Editing a minibinder against the nickel metallochaperone HypA

Our target is the hydrogenase maturation nickel metallochaperone HypA, from an unclassified Microbacterium: MSRNVQHLDGNALAGVLAELMSTDASSLTITCAHCGAHGDMAEVSVERDAVASIVRCLSCDHTLLVILRDAGGGIRLRFEGTAEIASA

Our starting binder is a helical protein of 93 residues: SRRAARRAVDWIAAAFLAYQANGEPIDDAAVERVMREILEAFARDQGMSDEDARRLIDGAIEEGKRILRELGGGNLSPARIREFRRRLLEFFQ

Here is the predicted structure of the unmutated complex.
Amino acid sequence: MSRNVQHLDGNALAGVLAELMSTDASSLTITCAHCGAHGDMAEVSVERDAVASIVRCLSCDHTLLVILRDAGGGIRLRFEGTAEIASA
Amino acid sequence: SRRAARRAVDWIAAAFLAYQANGEPIDDAAVERVMREILEAFARDQGMSDEDARRLIDGAIEEGKRILRELGGGNLSPARIREFRRRLLEFFQ
């Protein structure tokens, strides 16, 4: 069975993040806990398959967070290497 | 490469986080199914021969099952899944 992973930018997160918060996700910034890089949420690297989205730092490629959708339709954010998310 | 291996291991962990979120057990069959799918794609992307790919994948799955047993079996918490990820990544280093 072939595995299909889409390679996207952070604009792909707009819909899922709108379900969790009232703020437009494209107006957020994020800071990597591993290397300290700071930038726009819309510009992060996103890898997505049928079960999860992995959000990666553009500078060091380490995982910032994993986004999951459970069977009940709920969304979970698992932070692995994010120091901060802030409004612009 | 080392970056590609880390990405593959990250995806294995993400798949298990999805199992955990859905209340699905992470047993030997799940480890075999998830790891085989992801590592077959990894091996293809790395241009490995069929023989080398089979040896790596079978060895990695055996290691994954061993780690699962050491971490207490099929109801792994997110913290245990993170530990699974860390140990499995060492296998590839």

The site is a set of target strands and their neighbouring loops. The binder's first helix lies across it, with Arg3, Arg6, Arg7 and Asp10 facing a charged patch around target Arg56 and Asp61. Further along, binder Trp11 and Ala14 meet target Ile54, and binder Leu17 meets target Leu68. The second helix passes the target's N-terminal segment, and the fourth reaches target Arg78 and Glu80.

All the structures and effects we discuss come from computation, with none measured by experiment. Each mutant is built on the best design so far, which we call the current lead, and compared with it.

The binder bearing Ala18 to Leu is predicted to underperform the current lead, our starting design, by a wide margin. This first-helix alanine just grazes target Val51 and Leu68, and with leucine there the binder cannot be placed reliably. There may be too little room for the larger side chain.

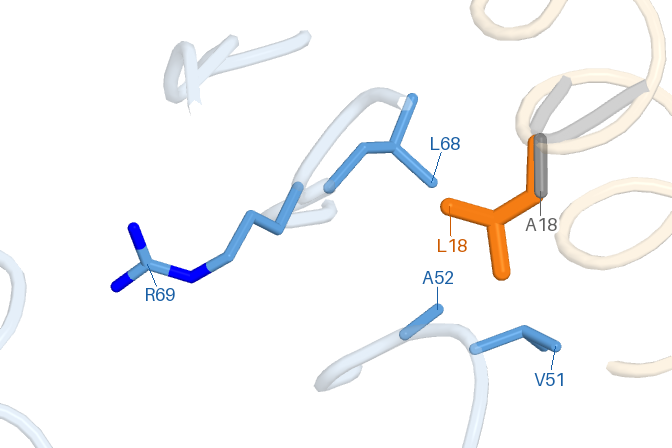
Binder Ala18 to Leu is overlaid on the earlier pose near target Val51 and Leu68, with the old side chain gray, the new one orange and target residues blue. These views use one predicted model apiece and draw its polar contacts as dashes; only those that persist from model to model count as bonds in the text.

The modelled interaction made by the Gln20 to Ala mutant keeps about the strength of the current lead. The glutamine, also on the first helix, only brushes target Arg78, and alanine makes no lasting contact, so that touch seems to matter little. The lead stays as it is.

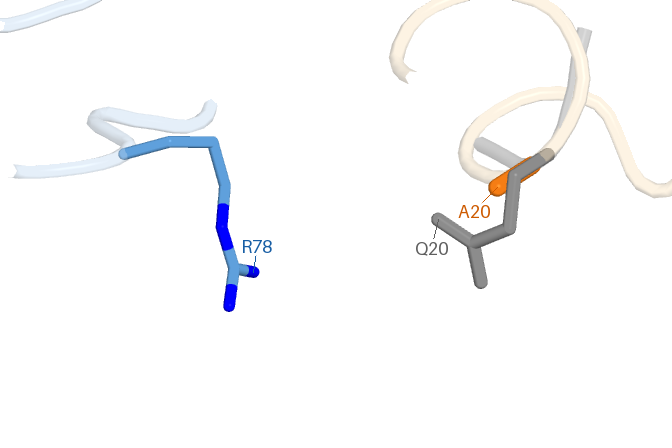
Binder Gln20 to Ala is shown beside target Arg78.

Against the target, Arg7 to Lys together with Asp10 to Thr makes for a far worse predicted binder. In the lead, binder Arg7 rests against target Arg56 and forms a salt bridge with target Asp61, while binder Asp10 pairs with that same Arg56 and hydrogen bonds to target Thr63. The mutant has no dependable pose. Disruption of this charge network is a likely cause, though we cannot divide the blame between the edits.

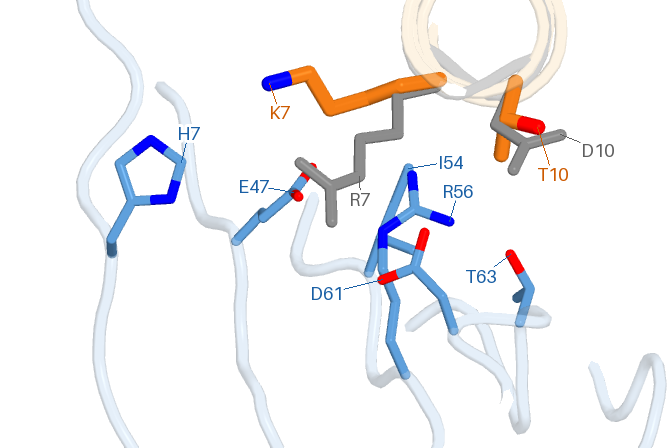
Binder Arg7 to Lys and Asp10 to Thr are overlaid on the earlier pose near target Arg56, Asp61 and Thr63.

Computed binding by the mutant combining Gln20 to Ala with Ile38 to Tyr surpasses that of the current lead. On the second helix, isoleucine lies against target Arg3, whereas the longer, hydroxyl-bearing tyrosine hydrogen bonds to target Asp49. Binder Trp11 also loses contact with target Arg3. Since Gln20 to Ala alone makes little difference, the tyrosine probably supplies the gain. We carry both edits forward.

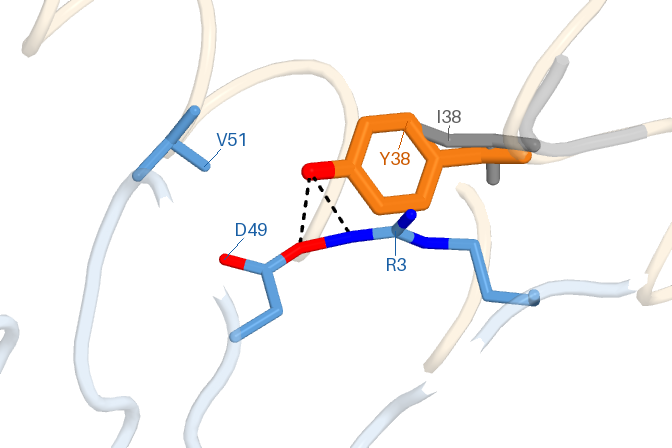
Binder Ile38 to Tyr is shown with target Arg3, Asp49 and Val51.

Should Trp11 to Ile and Glu37 to Phe be made together, recognition of the target is expected to deteriorate sharply. Binder Trp11 nestles among target Val5, Arg48, Asp49, Val51, Ala52 and Ile54 and hydrogen bonds to target Glu47. Binder Glu37, on the second helix, leans on target Arg3. No convincing complex emerges for the mutant. Isoleucine has neither the broad ring nor its hydrogen bond donor, a plausible explanation, although the other edit may contribute.

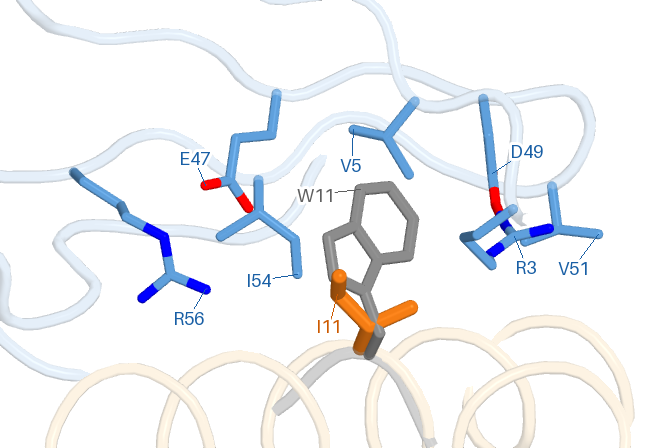
Binder Trp11 to Ile is overlaid on the earlier pose among target Val5, Glu47, Asp49 and Ile54.

The binder bearing Ala21 to Ile is predicted to perform like the current lead. Alanine, late in the first helix, scarcely reaches target Asp70 and Arg76, while isoleucine sits against both and against target Leu68. The added contact brings no evident benefit, and we keep alanine.

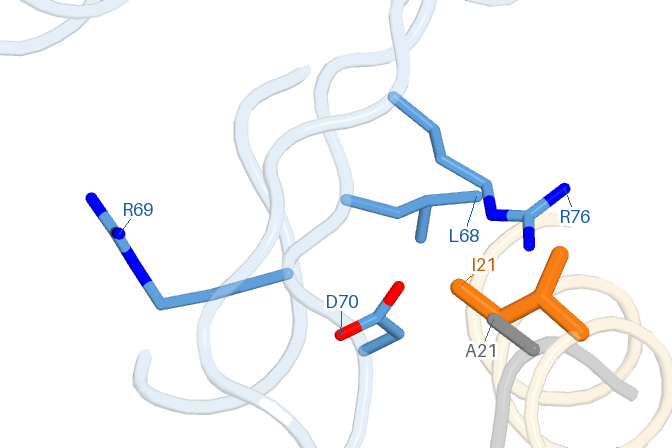
Binder Ala21 to Ile is shown with target Leu68, Asp70 and Arg76.

The modelled interaction made by the Arg82 to Tyr mutant loses strength against the current lead. This fourth-helix arginine forms a salt bridge with target Glu80. Tyrosine still touches the glutamate, and binder Leu17 picks up target Val66, but these contacts apparently fail to replace the charge pair. Arginine stays.

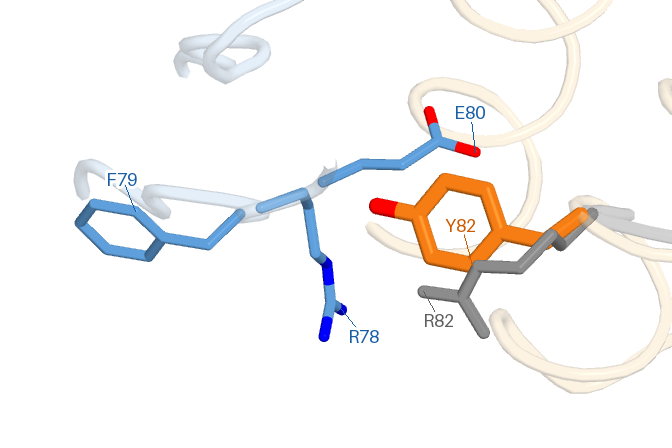
Binder Arg82 to Tyr is shown with target Arg78, Phe79 and Glu80.

Leu17 to Ile makes for a much worse binder in the predictions. The leucine lies against target Leu68, and with its isomer no trustworthy pose is found. Isoleucine branches closer to the backbone and is less at home in a helix, so we may infer that shape matters here as well as hydrophobicity.

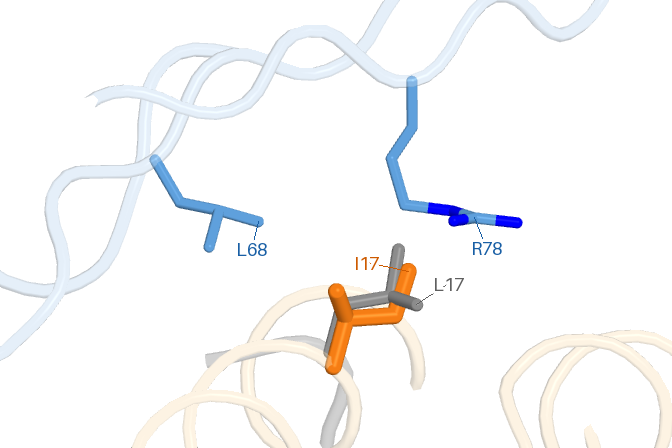
Binder Leu17 to Ile is shown with target Leu68 and Arg78.

Predicted binding by the Arg3 to Lys mutant resembles that of the current lead. At the start of the binder's first helix, arginine rests on target Asp61, which lysine only skims, and binder Leu17 gains contact with target Val66. Either positive side chain seems acceptable here, and the lead is unchanged.

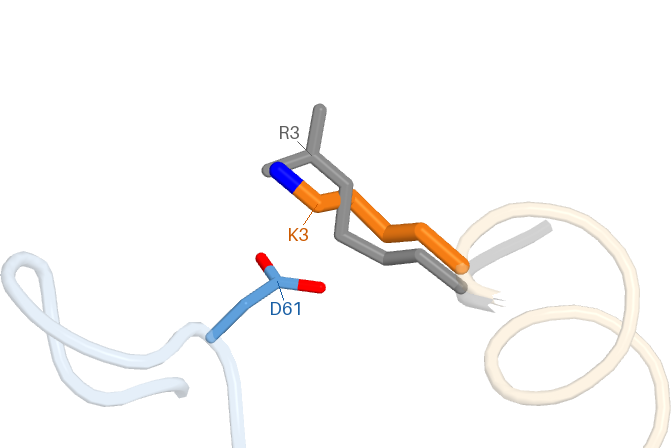
Binder Arg3 to Lys is shown beside target Asp61.

Should we make Glu37 to Ser and Arg82 to Met, recognition is predicted to deteriorate. Serine gives up the glutamate's contact with target Arg3, and methionine touches target Glu80 without a salt bridge. This agrees with the tyrosine result in suggesting that binder position 82 benefits from its charge, but the serine could also carry a cost.

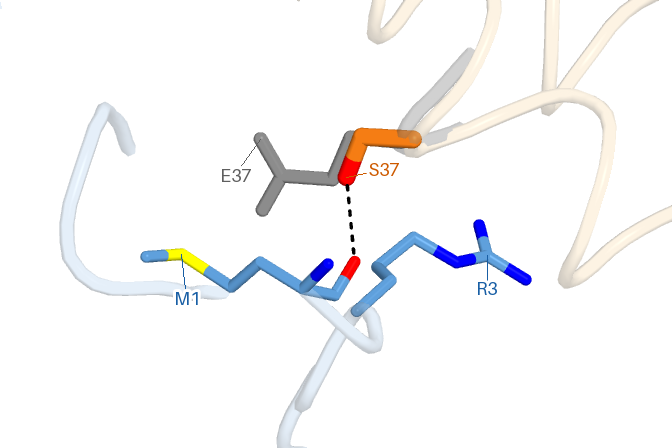
Binder Glu37 to Ser is shown with target Met1 and Arg3.

The binder bearing Tyr38 to Thr is computed to underperform the current lead. It trades the hydrogen bond to target Asp49 for one to target Arg3, while binder Leu17 adds contact with target Val66. Both threonine and the original isoleucine appear less suitable than tyrosine, perhaps because they lack its reach or its ring.

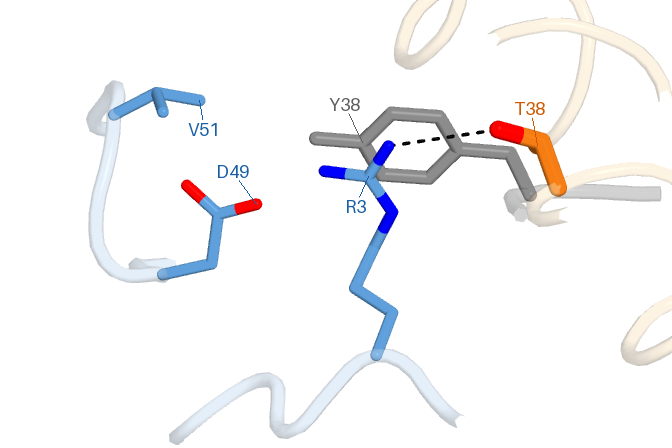
Binder Tyr38 to Thr is shown with target Arg3, Asp49 and Val51.

The predicted interaction made by the Trp11 to Tyr mutant loses a great deal of strength against the current lead. Tryptophan spans target Val5 and several residues from target Glu47 to Ile54, whereas the mutant settles into no reliable position. Here the edit stands alone, and even an aromatic hydrogen bond donor falls short. The size and geometry of the indole ring probably both count.

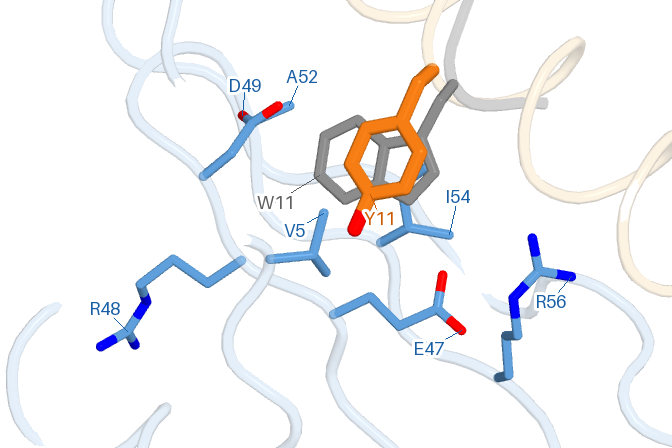
Binder Trp11 to Tyr is shown among target Val5, Glu47, Ala52 and Ile54.

Against the target, Arg44 to Leu is expected to make for an essentially unchanged binder. Neither side chain holds a steady contact from this second-helix position. Elsewhere, binder Leu17 and Ala41 pick up target Val66 and Ser2 respectively, and binder Arg6 leaves target His62, with no clear net effect. We keep arginine.

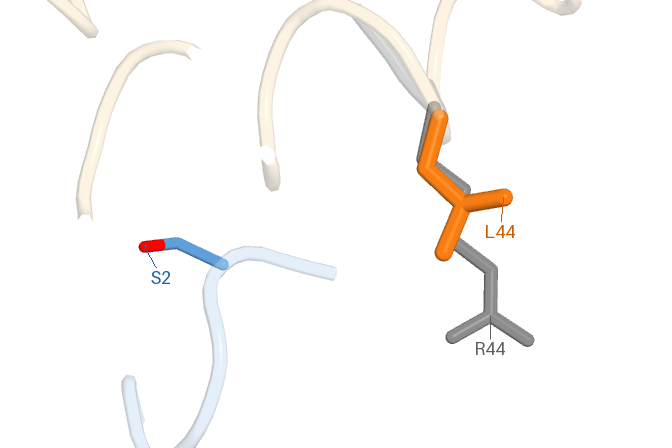
Binder Arg44 to Leu is shown near target Ser2.

Modelled binding by the Ala15 to Lys mutant surpasses that of the current lead. This first-helix alanine hardly reaches target Val51, while lysine lies against it and forms a salt bridge with target Asp49. A hydrocarbon stem with a positive tip seems well matched to a valine beside an acid. On the second helix, binder Glu37 gains a hydrogen bond to target Asn4, and binder Ala41 and Asp45 engage target Met1, although binder Arg7 loses a salt bridge with target Glu47. This mutant becomes the lead.

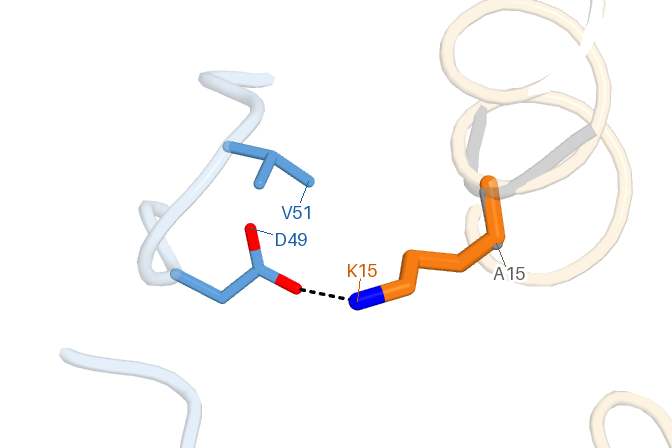
Binder Ala15 to Lys is shown with target Asp49 and Val51.

Should Leu17 to Phe be made, recognition is expected to deteriorate. Phenylalanine keeps leucine's contacts with target Leu68 and Arg78 and adds target Glu80, against which binder Arg82 now also packs. Those contacts do not explain the loss. Taken with the isoleucine result, it suggests that leucine's particular shape suits this spot.

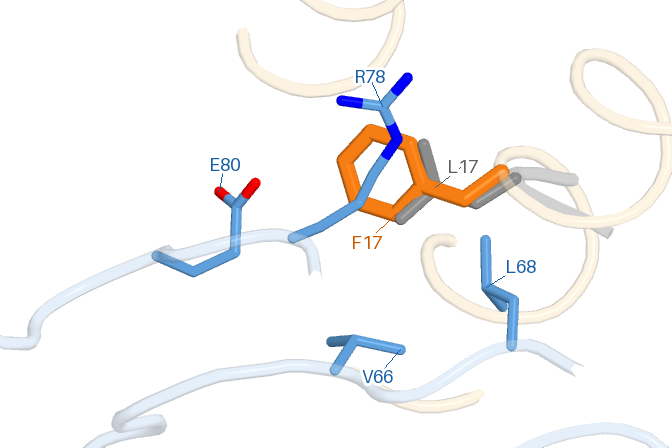
Binder Leu17 to Phe is shown with target Val66, Leu68, Arg78 and Glu80.

The binder bearing Arg6 to Phe is predicted to fall far below the current lead. Arginine holds target Asp61 through both a salt bridge and a backbone hydrogen bond, and lies against target His62. Phenylalanine merely rests on the aspartate. Binder Arg3 also loses its hold on target Asp61, and binder Glu37 its bond to target Asn4. The loop around this aspartate seems to need a charged, hydrogen-bonding partner.

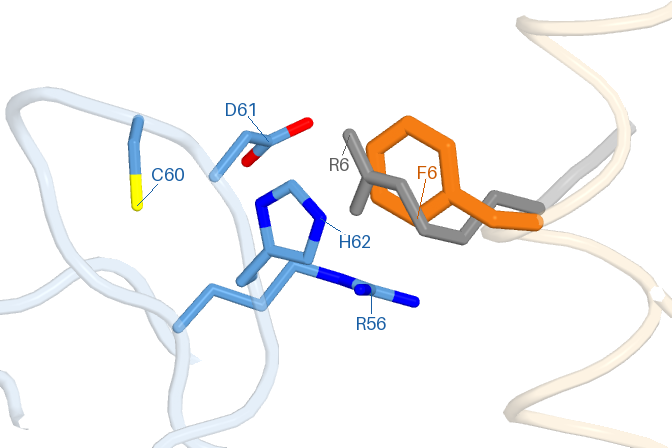
Binder Arg6 to Phe is shown with target Arg56, Asp61 and His62.

The computed interaction made by the Arg7 to Thr mutant is much weaker than that of the current lead. Threonine touches target Met1 but gives up the salt bridge to target Asp61 and the packing against target Arg56. The contacts from binder Arg6 to target His62 and from binder Glu37 to target Asn4 go too. Arginine's reach and flat charged group apparently outweigh any repulsion from the target arginine beside it.

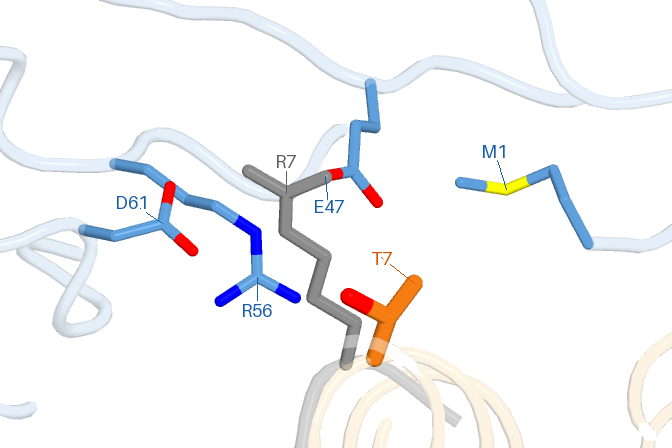
Binder Arg7 to Thr is shown with target Met1, Glu47, Arg56 and Asp61.

Against the target, Arg85 to His makes for a better predicted binder. This fourth-helix arginine forms a salt bridge with target Glu80, while histidine has no persistent contact. Over on the first helix, binder Asp10 gains packing against target Arg56. The contacts offer no clear reason why this exchange helps, and we carry the histidine forward.

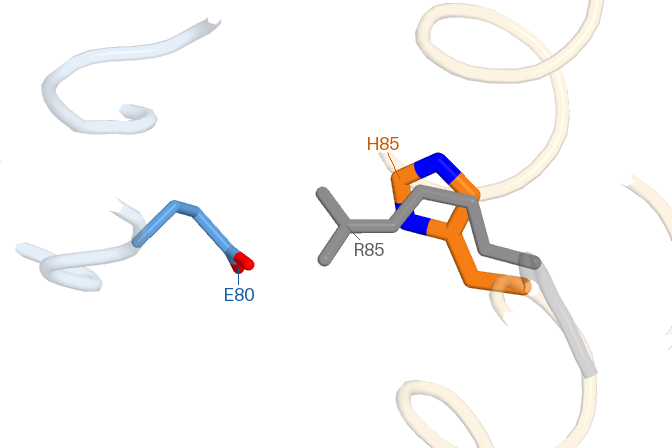
Binder Arg85 to His is shown beside target Glu80.

Predicted binding by the mutant with Ala18 to Gly and Glu37 to Leu trails far behind that of the current lead. Alanine's packing against target Val51 gives way to a faint touch on target Leu68, and binder Lys15 loses the valine as well. Leucine only grazes target Ser2, to which the glutamate hydrogen bonds. Lost packing, a helix loosened by glycine or the missing bond could each contribute, and we cannot separate them. Neither edit is kept.

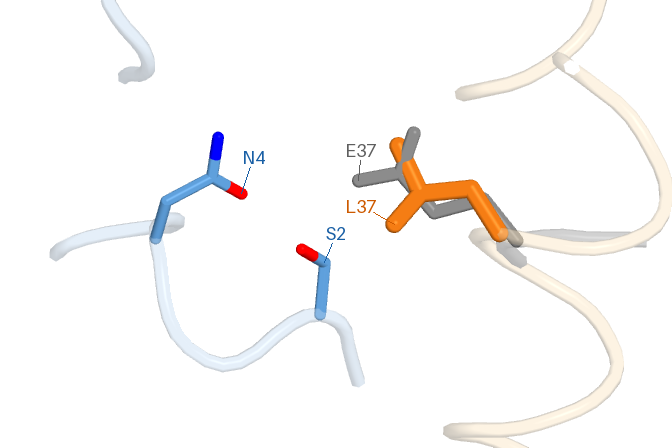
Binder Glu37 to Leu is shown with target Ser2 and Asn4.

The best design overall carries Ala15 to Lys, Gln20 to Ala, Ile38 to Tyr and Arg85 to His. It has a confidently modelled interface and is predicted to bind far better than the start: SRRAARRAVDWIAAKFLAYAANGEPIDDAAVERVMREYLEAFARDQGMSDEDARRLIDGAIEEGKRILRELGGGNLSPARIREFHRRLLEFFQ

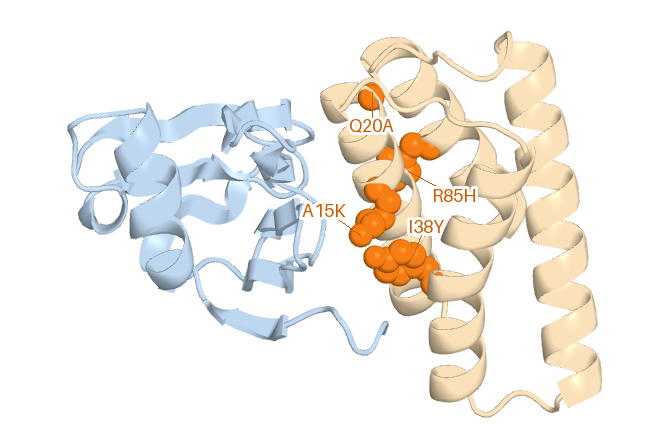
The whole final complex is shown with the target pale blue, the binder pale orange and the side chains that differ from the start as orange spheres.

So what does this target want from a binder? The predictions favor an interface carried by the first helix. They favor binder Arg6 and Arg7 facing target Asp61, and binder Trp11 spread over the surface around target Glu47 and Ile54. Binder Asp10 complements target Arg56, though its role is never tested alone. Further along, they favor binder Lys15 reaching target Asp49 and Val51, binder Leu17 against target Leu68, and a small alanine at binder position 18.

On the supporting helices, the predictions favor binder Tyr38, which first bonds to target Asp49 but rests on target Ser2 in the final model. They prefer histidine to arginine at binder position 85, and arginine to the neutral replacements tried at position 82, although neither residue keeps a steady target contact in that model. Binder positions 3, 20, 21 and 44 tolerate the edits tried. What the predictions discourage is replacing the binder's tryptophan or the arginines at positions 6 and 7, reshaping its Leu17, crowding its position 18, and assuming that more contact must mean a better design.